User: The target is a bacterial antitoxin VbhA domain-containing protein.

Target sequence: MPKTANGRVLERLLEPVSSSLNEEAARKLIGLRADRKAQARVEELARKCNEGELTPEERAEYETYVLAGDFIAILQAKARLLLSRRGQRA

Starting nanobody, numbered sequentially along the chain: QVQLVESGGGLVQAGGSLRLSCAASGFTSFTNEMAWFRRAPGKEREFVAAIILKLDITFYTDSVKGRFTISRDHAKNTVSLQMNSLRPEDTAVYYCATWKALLGKEYWGQGTRVTVSA

Predicted structure:
């Protein structure tokens, strides 16, 4: 049951955004992905990480991508929760 | 490559408990989330619970709050769903899923069946 300060801060900051989602926006969030250039860069940095080849600057860049992924994952989880209630609208 | 295998399903009486497990391999820093979904016969797959792996933030659909607990076992690289106070409406095939948020890559297990008799 570990809890992180980063998780608490992120959840708090993202609550106003997630609380304003509607069903259409939720579907778009779940489909969100980085552009092709960013995807290629993330994959290159991940490969370098696995091989122990990241420079300090590349590690900082990689950790920024990881943090952004965690932000998006929180929003996507909230979007999925909203969509899970769709059968209750009738 | 991420691979997921569910286990722990079975037949249980209402009010009983089951613990589902999802064994995962191929996790990286970009494997951001693990989730459980379920599909009852004749219905669409629905979200049950999720955990944001590095942040330990959990989410539950309303019908399972207080009864189900998602957790991660770091030593075994597994995610579990403890299901207590089971009801017949919890009967479904349960799937674990994960994805790499920035890459839009999703991975799904084959499912494990849970049947709750009255």
């Amino acid at each position: 049951m570990p809890k992180t300060a980063n998780g608490r801060v992120l959840e708090r900051l993202l609550e106003p955004v997630s609380s304003s989602l509607n069903e259409e926006a939720a579907r778009k969030l779940i489909g969100l992905r980085a552009d092709r250039k960013a995807q290629a860069r993330v994959e290159e940095l991940a490969r370098k990480c696995n091989e122990g080849e990241l420079t300090p600057e590349e590690r900082a860049e990689y950790e920024t991508y990881v943090l952004a992924g965690d932000f998006i994952a929180i929003l996507q989880a909230k979007a999925r929760l909203l969509l899970s209630r769709r059968g209750q609208r009738a | 490559q991420v691979q997921l295998v569910e286990s722990g399903g079975g037949l249980v009486q209402a009010g009983g408990s089951l613990r589902l497990s999802c064994a995962a391999s191929g996790f990286t820093s970009f494997t951001n989330e693990m989730a459980w979904f379920r599909r009852a016969p004749g219905k669409e797959r629905e979200f049950v619970a999720a955990i944001i792996l590095k942040l330990d933030i959990t989410f539950y659909t309303d019908s399972v709050k207080g009864r189900f607990t998602i957790s991660r076992d770091h030593a075994k690289n597994t995610v579990s769903l403890q299901m207590n106070s089971l009801r017949p409406e919890d009967t479904a095939v349960y799937y674990c899923a994960t994805w790499k948020a920035l890459l839009g890559k999703e991975y799904w297990g084959q499912g494990t069946r849970v049947t709750v008799s009255a």

Expert: All structures and binding outcomes here are computational estimates, and none has been measured.

User: What happens when the binder has aspartate in place of both Asn32 and Ile52, and glycine in place of Ala101?

Expert: Predicted binding is far weaker, so the starting design remains the template. There, Asn32 hydrogen-bonds to target Asp70, Ile52 rests against target Ala73 and Ile74, and Ala101 meets target Gly69. The variant cannot be placed reliably, so its contacts are unknown. Putting negative charges beside an acid and on a nonpolar patch is a plausible cause.

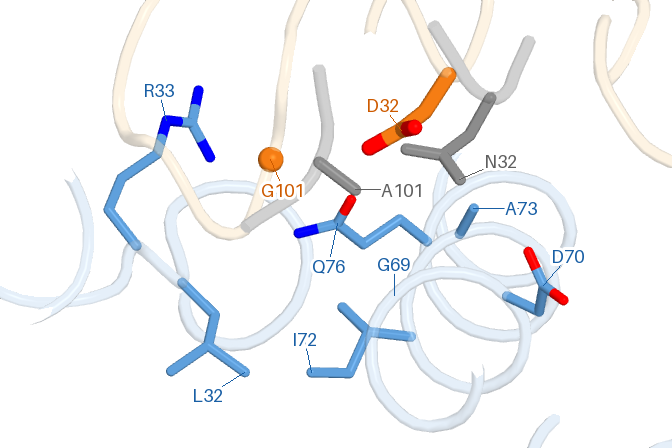
Glycine in place of Ala101 and aspartate in place of Asn32 near target Gly69 and Asp70, with old side chains gray, new ones orange and target residues blue. Dashes in these pictures mark polar contacts in a single prediction; the text goes by what most predictions agree on, which may be fewer bonds.

User: What about glycine in place of Asp56, in CDR2?

Expert: This is a predicted gain, and the variant becomes the template. Asp56 only grazes target Pro2 and Lys3, and glycine makes no lasting contact, so the contacts don't explain the improvement.

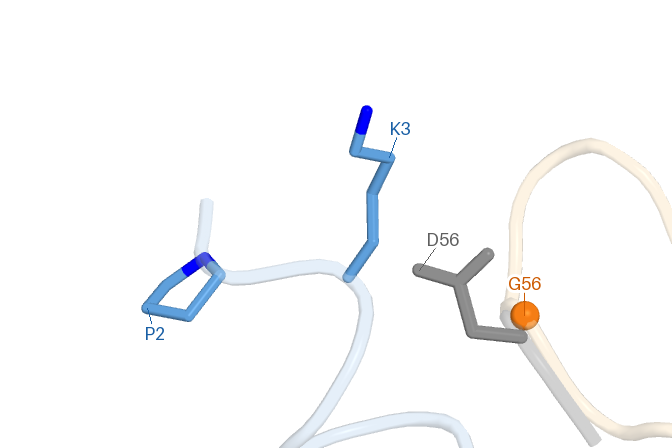
Glycine in place of Asp56, with target Pro2 and Lys3.

User: And isoleucine in place of Leu102, in CDR3?

Expert: It scores about level with the template, which stays. Isoleucine still touches target Tyr65 but gives up Ala68 and Gly69. The backbone hydrogen bond to target Ala34 survives, which may be why the substitution is tolerated.

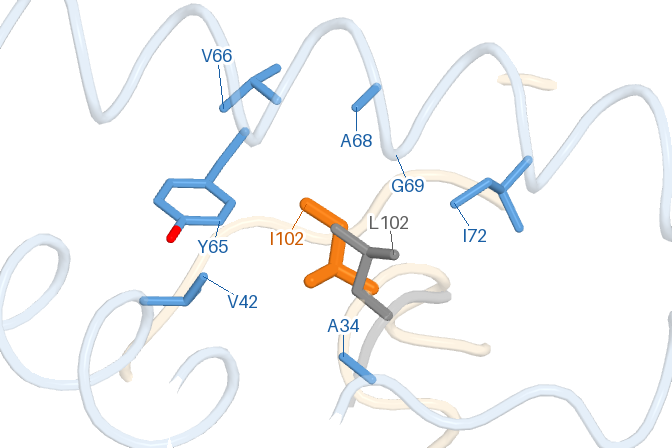
Isoleucine in place of Leu102, with target Ala34 and Tyr65.

User: How about leucine in place of Ile52, histidine in place of Ile57 and methionine in place of Ala101?

Expert: Together they bring a large predicted loss. Leu52 keeps the same partners, while His57 trades target Ile74 for hydrogen bonds to Gly7 and Glu11. Met101 reaches target Leu32 and Arg33, and CDR3 loses its hydrogen bond to target Ala34 and its salt bridge to Glu43. The bulkier methionine may displace that loop, though its effect isn't isolated.

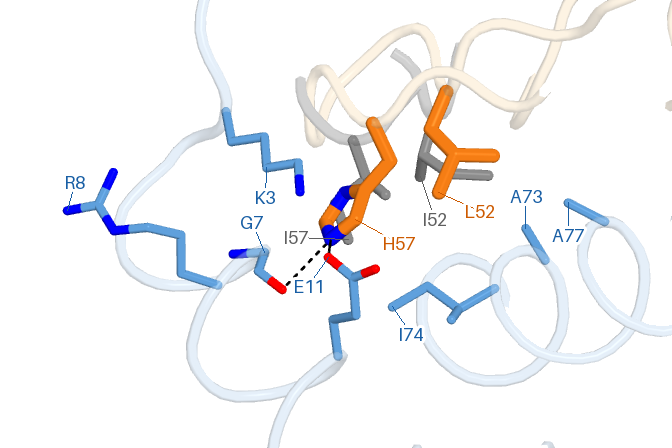
Histidine in place of Ile57 and leucine in place of Ile52, with target Glu11, Ala73 and Ile74.

User: What of glycine in place of Ser29, serine in place of Lys54 and alanine in place of Ile57?

Expert: The variant scores below the template. Gly29 loses hydrogen bonds to target Asn50 and Tyr62, and Ser54 leaves target Val66 to bond with Asp70. Ala57 seems too short to cover target Gly7, Glu11 and Ile74 as isoleucine does.

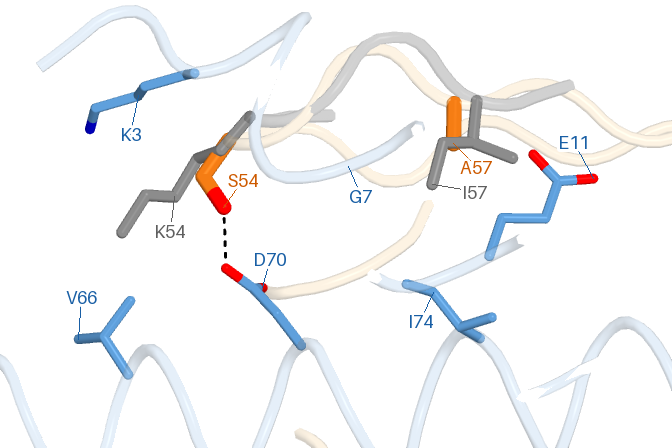
Alanine in place of Ile57 and serine in place of Lys54, with target Glu11, Val66 and Asp70.

User: And arginine in place of Ser29, proline in place of Asn32 and aspartate in place of Glu106?

Expert: Predicted binding is weaker. Arg29 bonds to target Asn50 but no longer to Tyr62, and proline cannot donate Asn32's hydrogen bond to target Asp70. Asp106 gains a salt bridge with target Arg33, while those to target Arg80 and Glu43 disappear. Any of the substitutions could contribute.

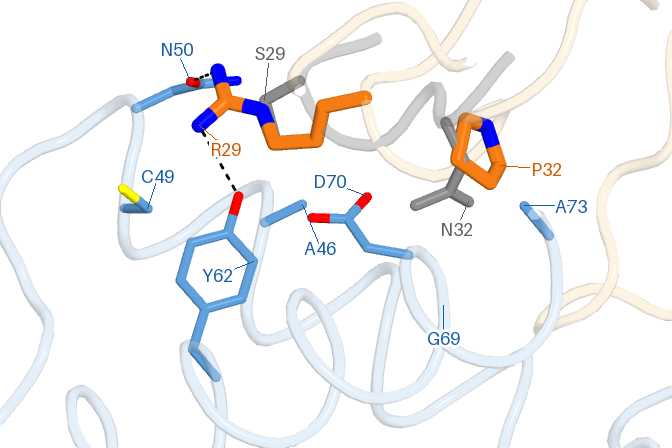
Arginine in place of Ser29 and proline in place of Asn32, with target Asn50, Tyr62 and Asp70.

User: What does glycine in place of Ser29 do alone?

Expert: Predicted binding is essentially unchanged, and the template stays. Serine's hydrogen bonds to target Asn50 and Tyr62 thus appear dispensable. This suggests that the earlier loss in the variant containing Gly29 comes from binder position 54, 57 or both.

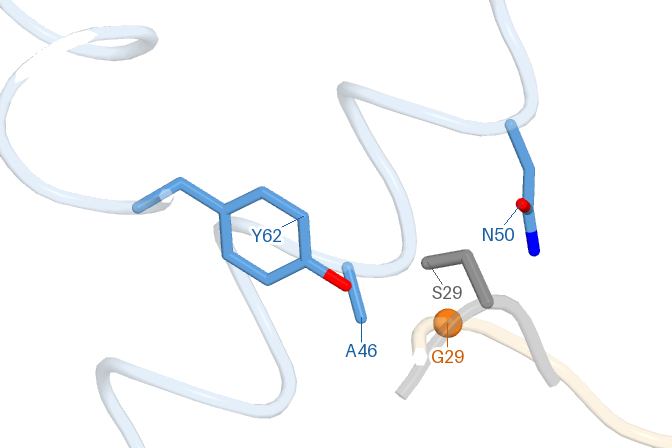
Glycine in place of Ser29, with target Ala46, Asn50 and Tyr62.

User: And aspartate in place of Ser29?

Expert: It scores above the template and replaces it. This CDR1 residue drops the bond to target Asn50, keeps the one to Tyr62, and now lies against both Tyr62 and Val66. Binder Phe30 also gains contact with that tyrosine, so a closer local fit may be responsible.

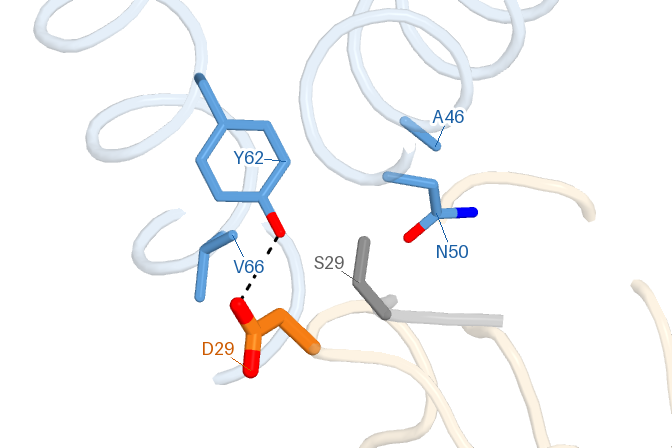
Aspartate in place of Ser29, with target Tyr62 and Val66.

User: How does arginine in place of Phe30 fare?

Expert: It gives a predicted loss. Phenylalanine spans target Val42, Ala46, Tyr62, Tyr65 and Val66, whereas arginine keeps only Val66. Binder Asp29 also loses its hydrogen bond to target Tyr62. A charged side chain probably suits this largely nonpolar patch poorly.

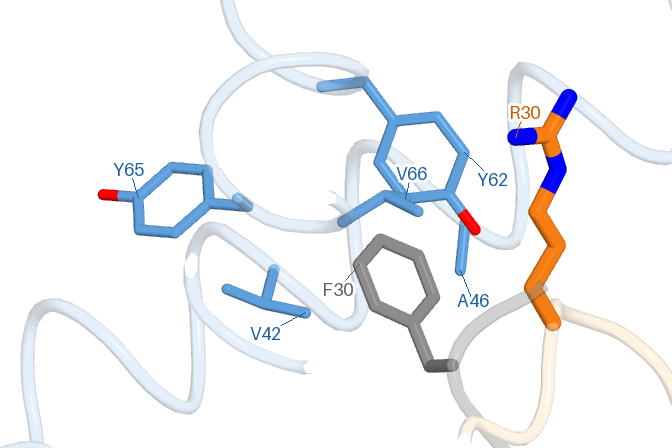
Arginine in place of Phe30, with target Val42, Tyr62 and Val66.

User: What about asparagine in place of Leu55, in CDR2?

Expert: This scores below the template. Leucine lies against target Asn6, Gly7 and Ile74 while its backbone hydrogen-bonds to Thr4. Asparagine retains only Gly7, and binder Ile57 slips off target Ile74. The small polar side chain may seat the loop less well.

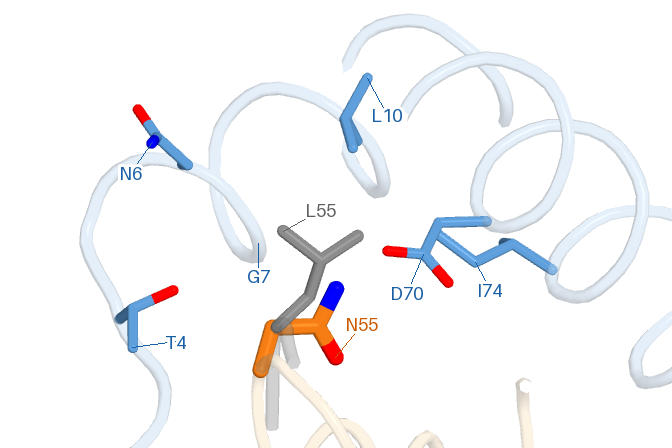
Asparagine in place of Leu55, with target Thr4, Gly7 and Ile74.

User: And tyrosine in place of Phe59?

Expert: There is no clear predicted change, so the template keeps phenylalanine. Both rings rest on target Ala77 and Lys78, and tyrosine's extra contact with target Leu81 brings no evident benefit.

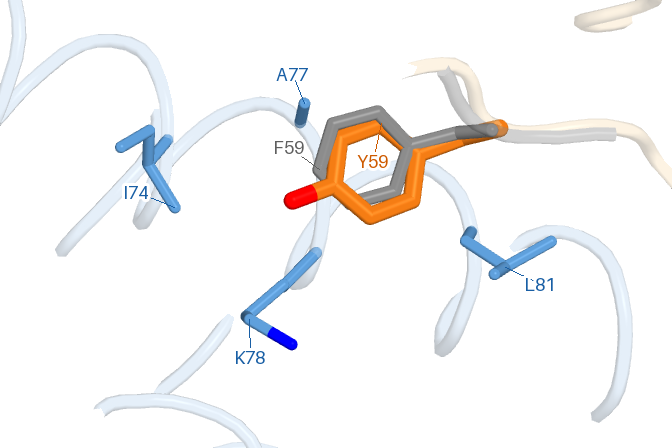
Tyrosine in place of Phe59, with target Ala77, Lys78 and Leu81.

User: What happens with methionine in place of Phe30, glutamine in place of Leu55 and arginine in place of Ile57?

Expert: Predicted binding is much weaker. Met30 loses target Ala46 and Tyr65, and Gln55 loses the bonds to target Thr4, merely brushing the surface. Arg57 forms a salt bridge with target Glu11 but leaves Ile74 and approaches the positive Lys78. Lost nonpolar contact and repulsion may both matter, though their shares can't be separated.

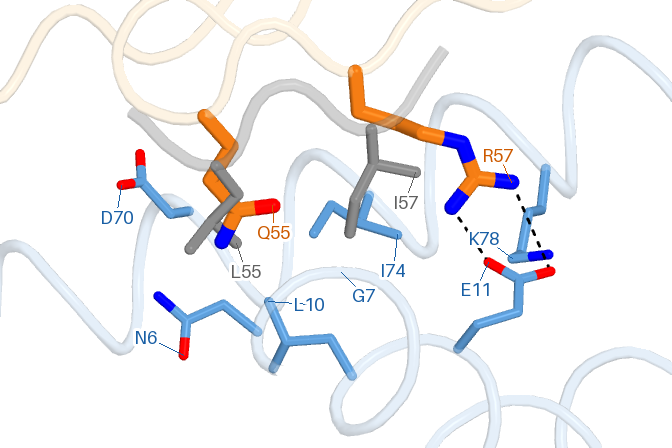
Glutamine in place of Leu55 and arginine in place of Ile57, with target Glu11, Ile74 and Lys78.

User: How about leucine in place of Phe30, arginine in place of Lys54 and phenylalanine in place of Trp99?

Expert: Predicted binding is stronger, and all three enter the template. Leu30 touches only target Val42, Arg54 preserves lysine's contact with target Val66 and salt bridge to Asp70, and Phe99 stays against target Arg80. Binder framework residues Phe37 and Phe47 now meet that arginine too. Perhaps the smaller ring makes room for them, but no single substitution can be credited.

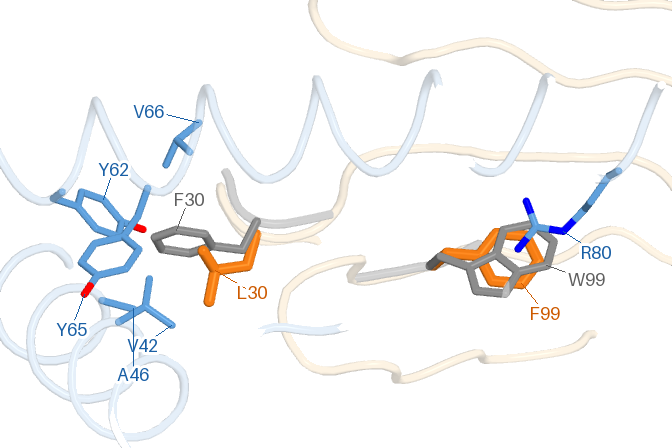
Leucine in place of Phe30 and phenylalanine in place of Trp99, with target Val42 and Arg80.

User: And histidine in place of Leu55?

Expert: It scores about the same, and the template stays. Histidine keeps a backbone bond to target Thr4 and contacts with Gly7, Leu10 and Asp70, adding a hydrogen bond to Asp70. Polarity therefore seems acceptable here if the side chain still fills the site, which asparagine apparently does not.

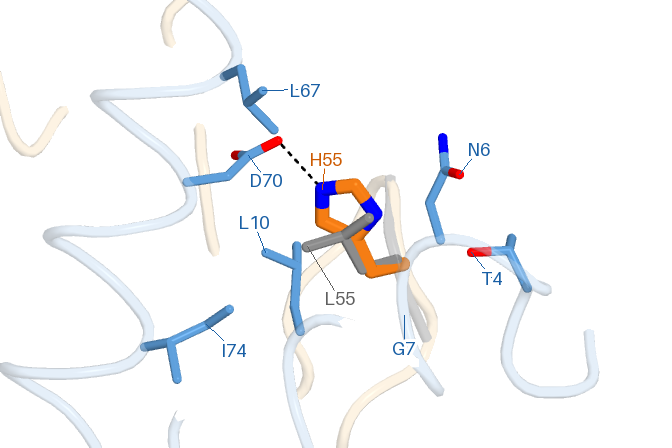
Histidine in place of Leu55, with target Thr4, Leu10 and Asp70.

User: What does phenylalanine in place of Leu103, in CDR3, do?

Expert: It causes a large predicted loss. Leucine sits against target Gln39 and Glu43, while the ring moves to target Ala34, Val42 and Tyr65. Elsewhere, binder Phe37 and Phe47 leave target Arg80, and binder Leu55 loses a backbone bond to target Thr4. The bulkier residue may shift the whole binder.

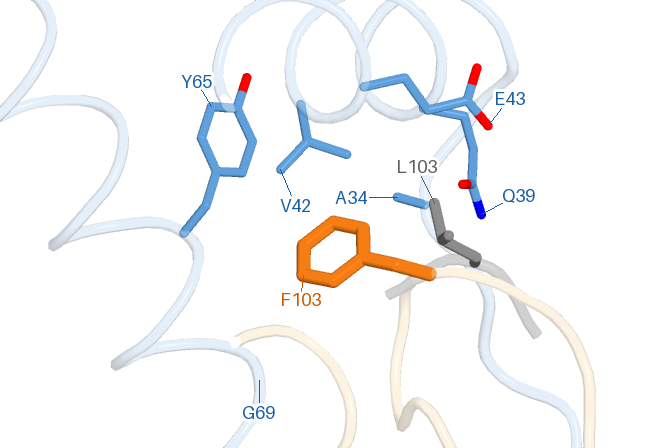
Phenylalanine in place of Leu103, with target Gln39, Val42, Glu43 and Tyr65.

User: What of serine in place of Arg54, tyrosine in place of Leu55 and proline in place of Leu103?

Expert: The variant scores far below the template. Ser54 reduces the salt bridge with target Asp70 to a hydrogen bond and loses Val66, while Tyr55 keeps most of leucine's contacts. Pro103 leaves target Glu43 and gains a backbone bond to Ala34, and binder Asp29 detaches from target Tyr62. The lost charge pair and a reshaped CDR3 are possible causes, neither isolated.

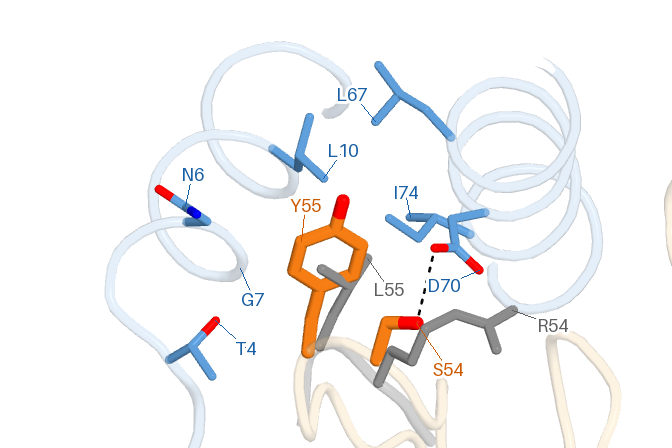
Tyrosine in place of Leu55 and serine in place of Arg54, with target Thr4, Leu10 and Asp70.

User: Which design is best overall?

Expert: It is the template carrying Asp29, Leu30, Arg54, Gly56 and Phe99. Its predicted binding is far stronger than the starting design's, and its interface is modelled with confidence.

Final sequence: QVQLVESGGGLVQAGGSLRLSCAASGFTDLTNEMAWFRRAPGKEREFVAAIILRLGITFYTDSVKGRFTISRDHAKNTVSLQMNSLRPEDTAVYYCATFKALLGKEYWGQGTRVTVSA

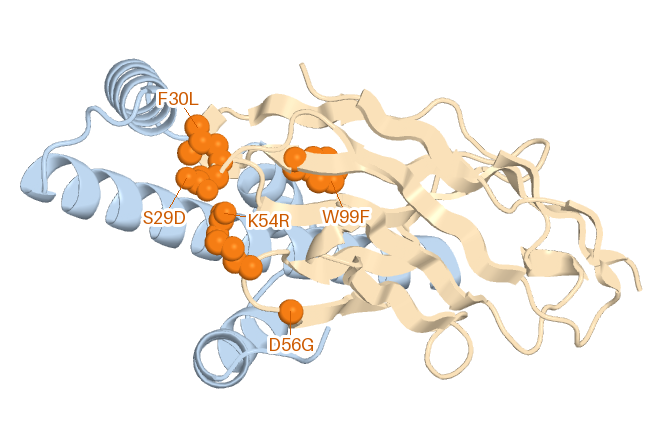
The final complex, with the target pale blue, the binder pale orange and side chains that differ from the start as orange spheres.

User: What does this target want from a binder?

Expert: In CDR1, the predictions favor aspartate at 29 against target Tyr62 and a nonpolar residue at 30 beside target Val42. Target Asp70 takes polar partners: a hydrogen bond from binder Asn32 and a positive charge at 54.

In CDR2, they favor isoleucines at 52 and 57 over target Ile74, leucine or histidine at 55 with its backbone bonded to target Thr4, glycine at 56, and phenylalanine or tyrosine at 59. Target Arg80 pairs with binder Glu33 amid phenylalanines at 37, 47 and 99. The rest of CDR3 fares best with a small alanine at 101, leucine or isoleucine at 102, and leucine at 103.

The predictions argue against arginine at 30, asparagine at 55 and especially phenylalanine at 103. Aspartates at 32 and 52, prolines at 32 and 103, serine at 54 and replacements for Ile57 or Ala101 are also suspect, though that evidence comes only from combined substitutions.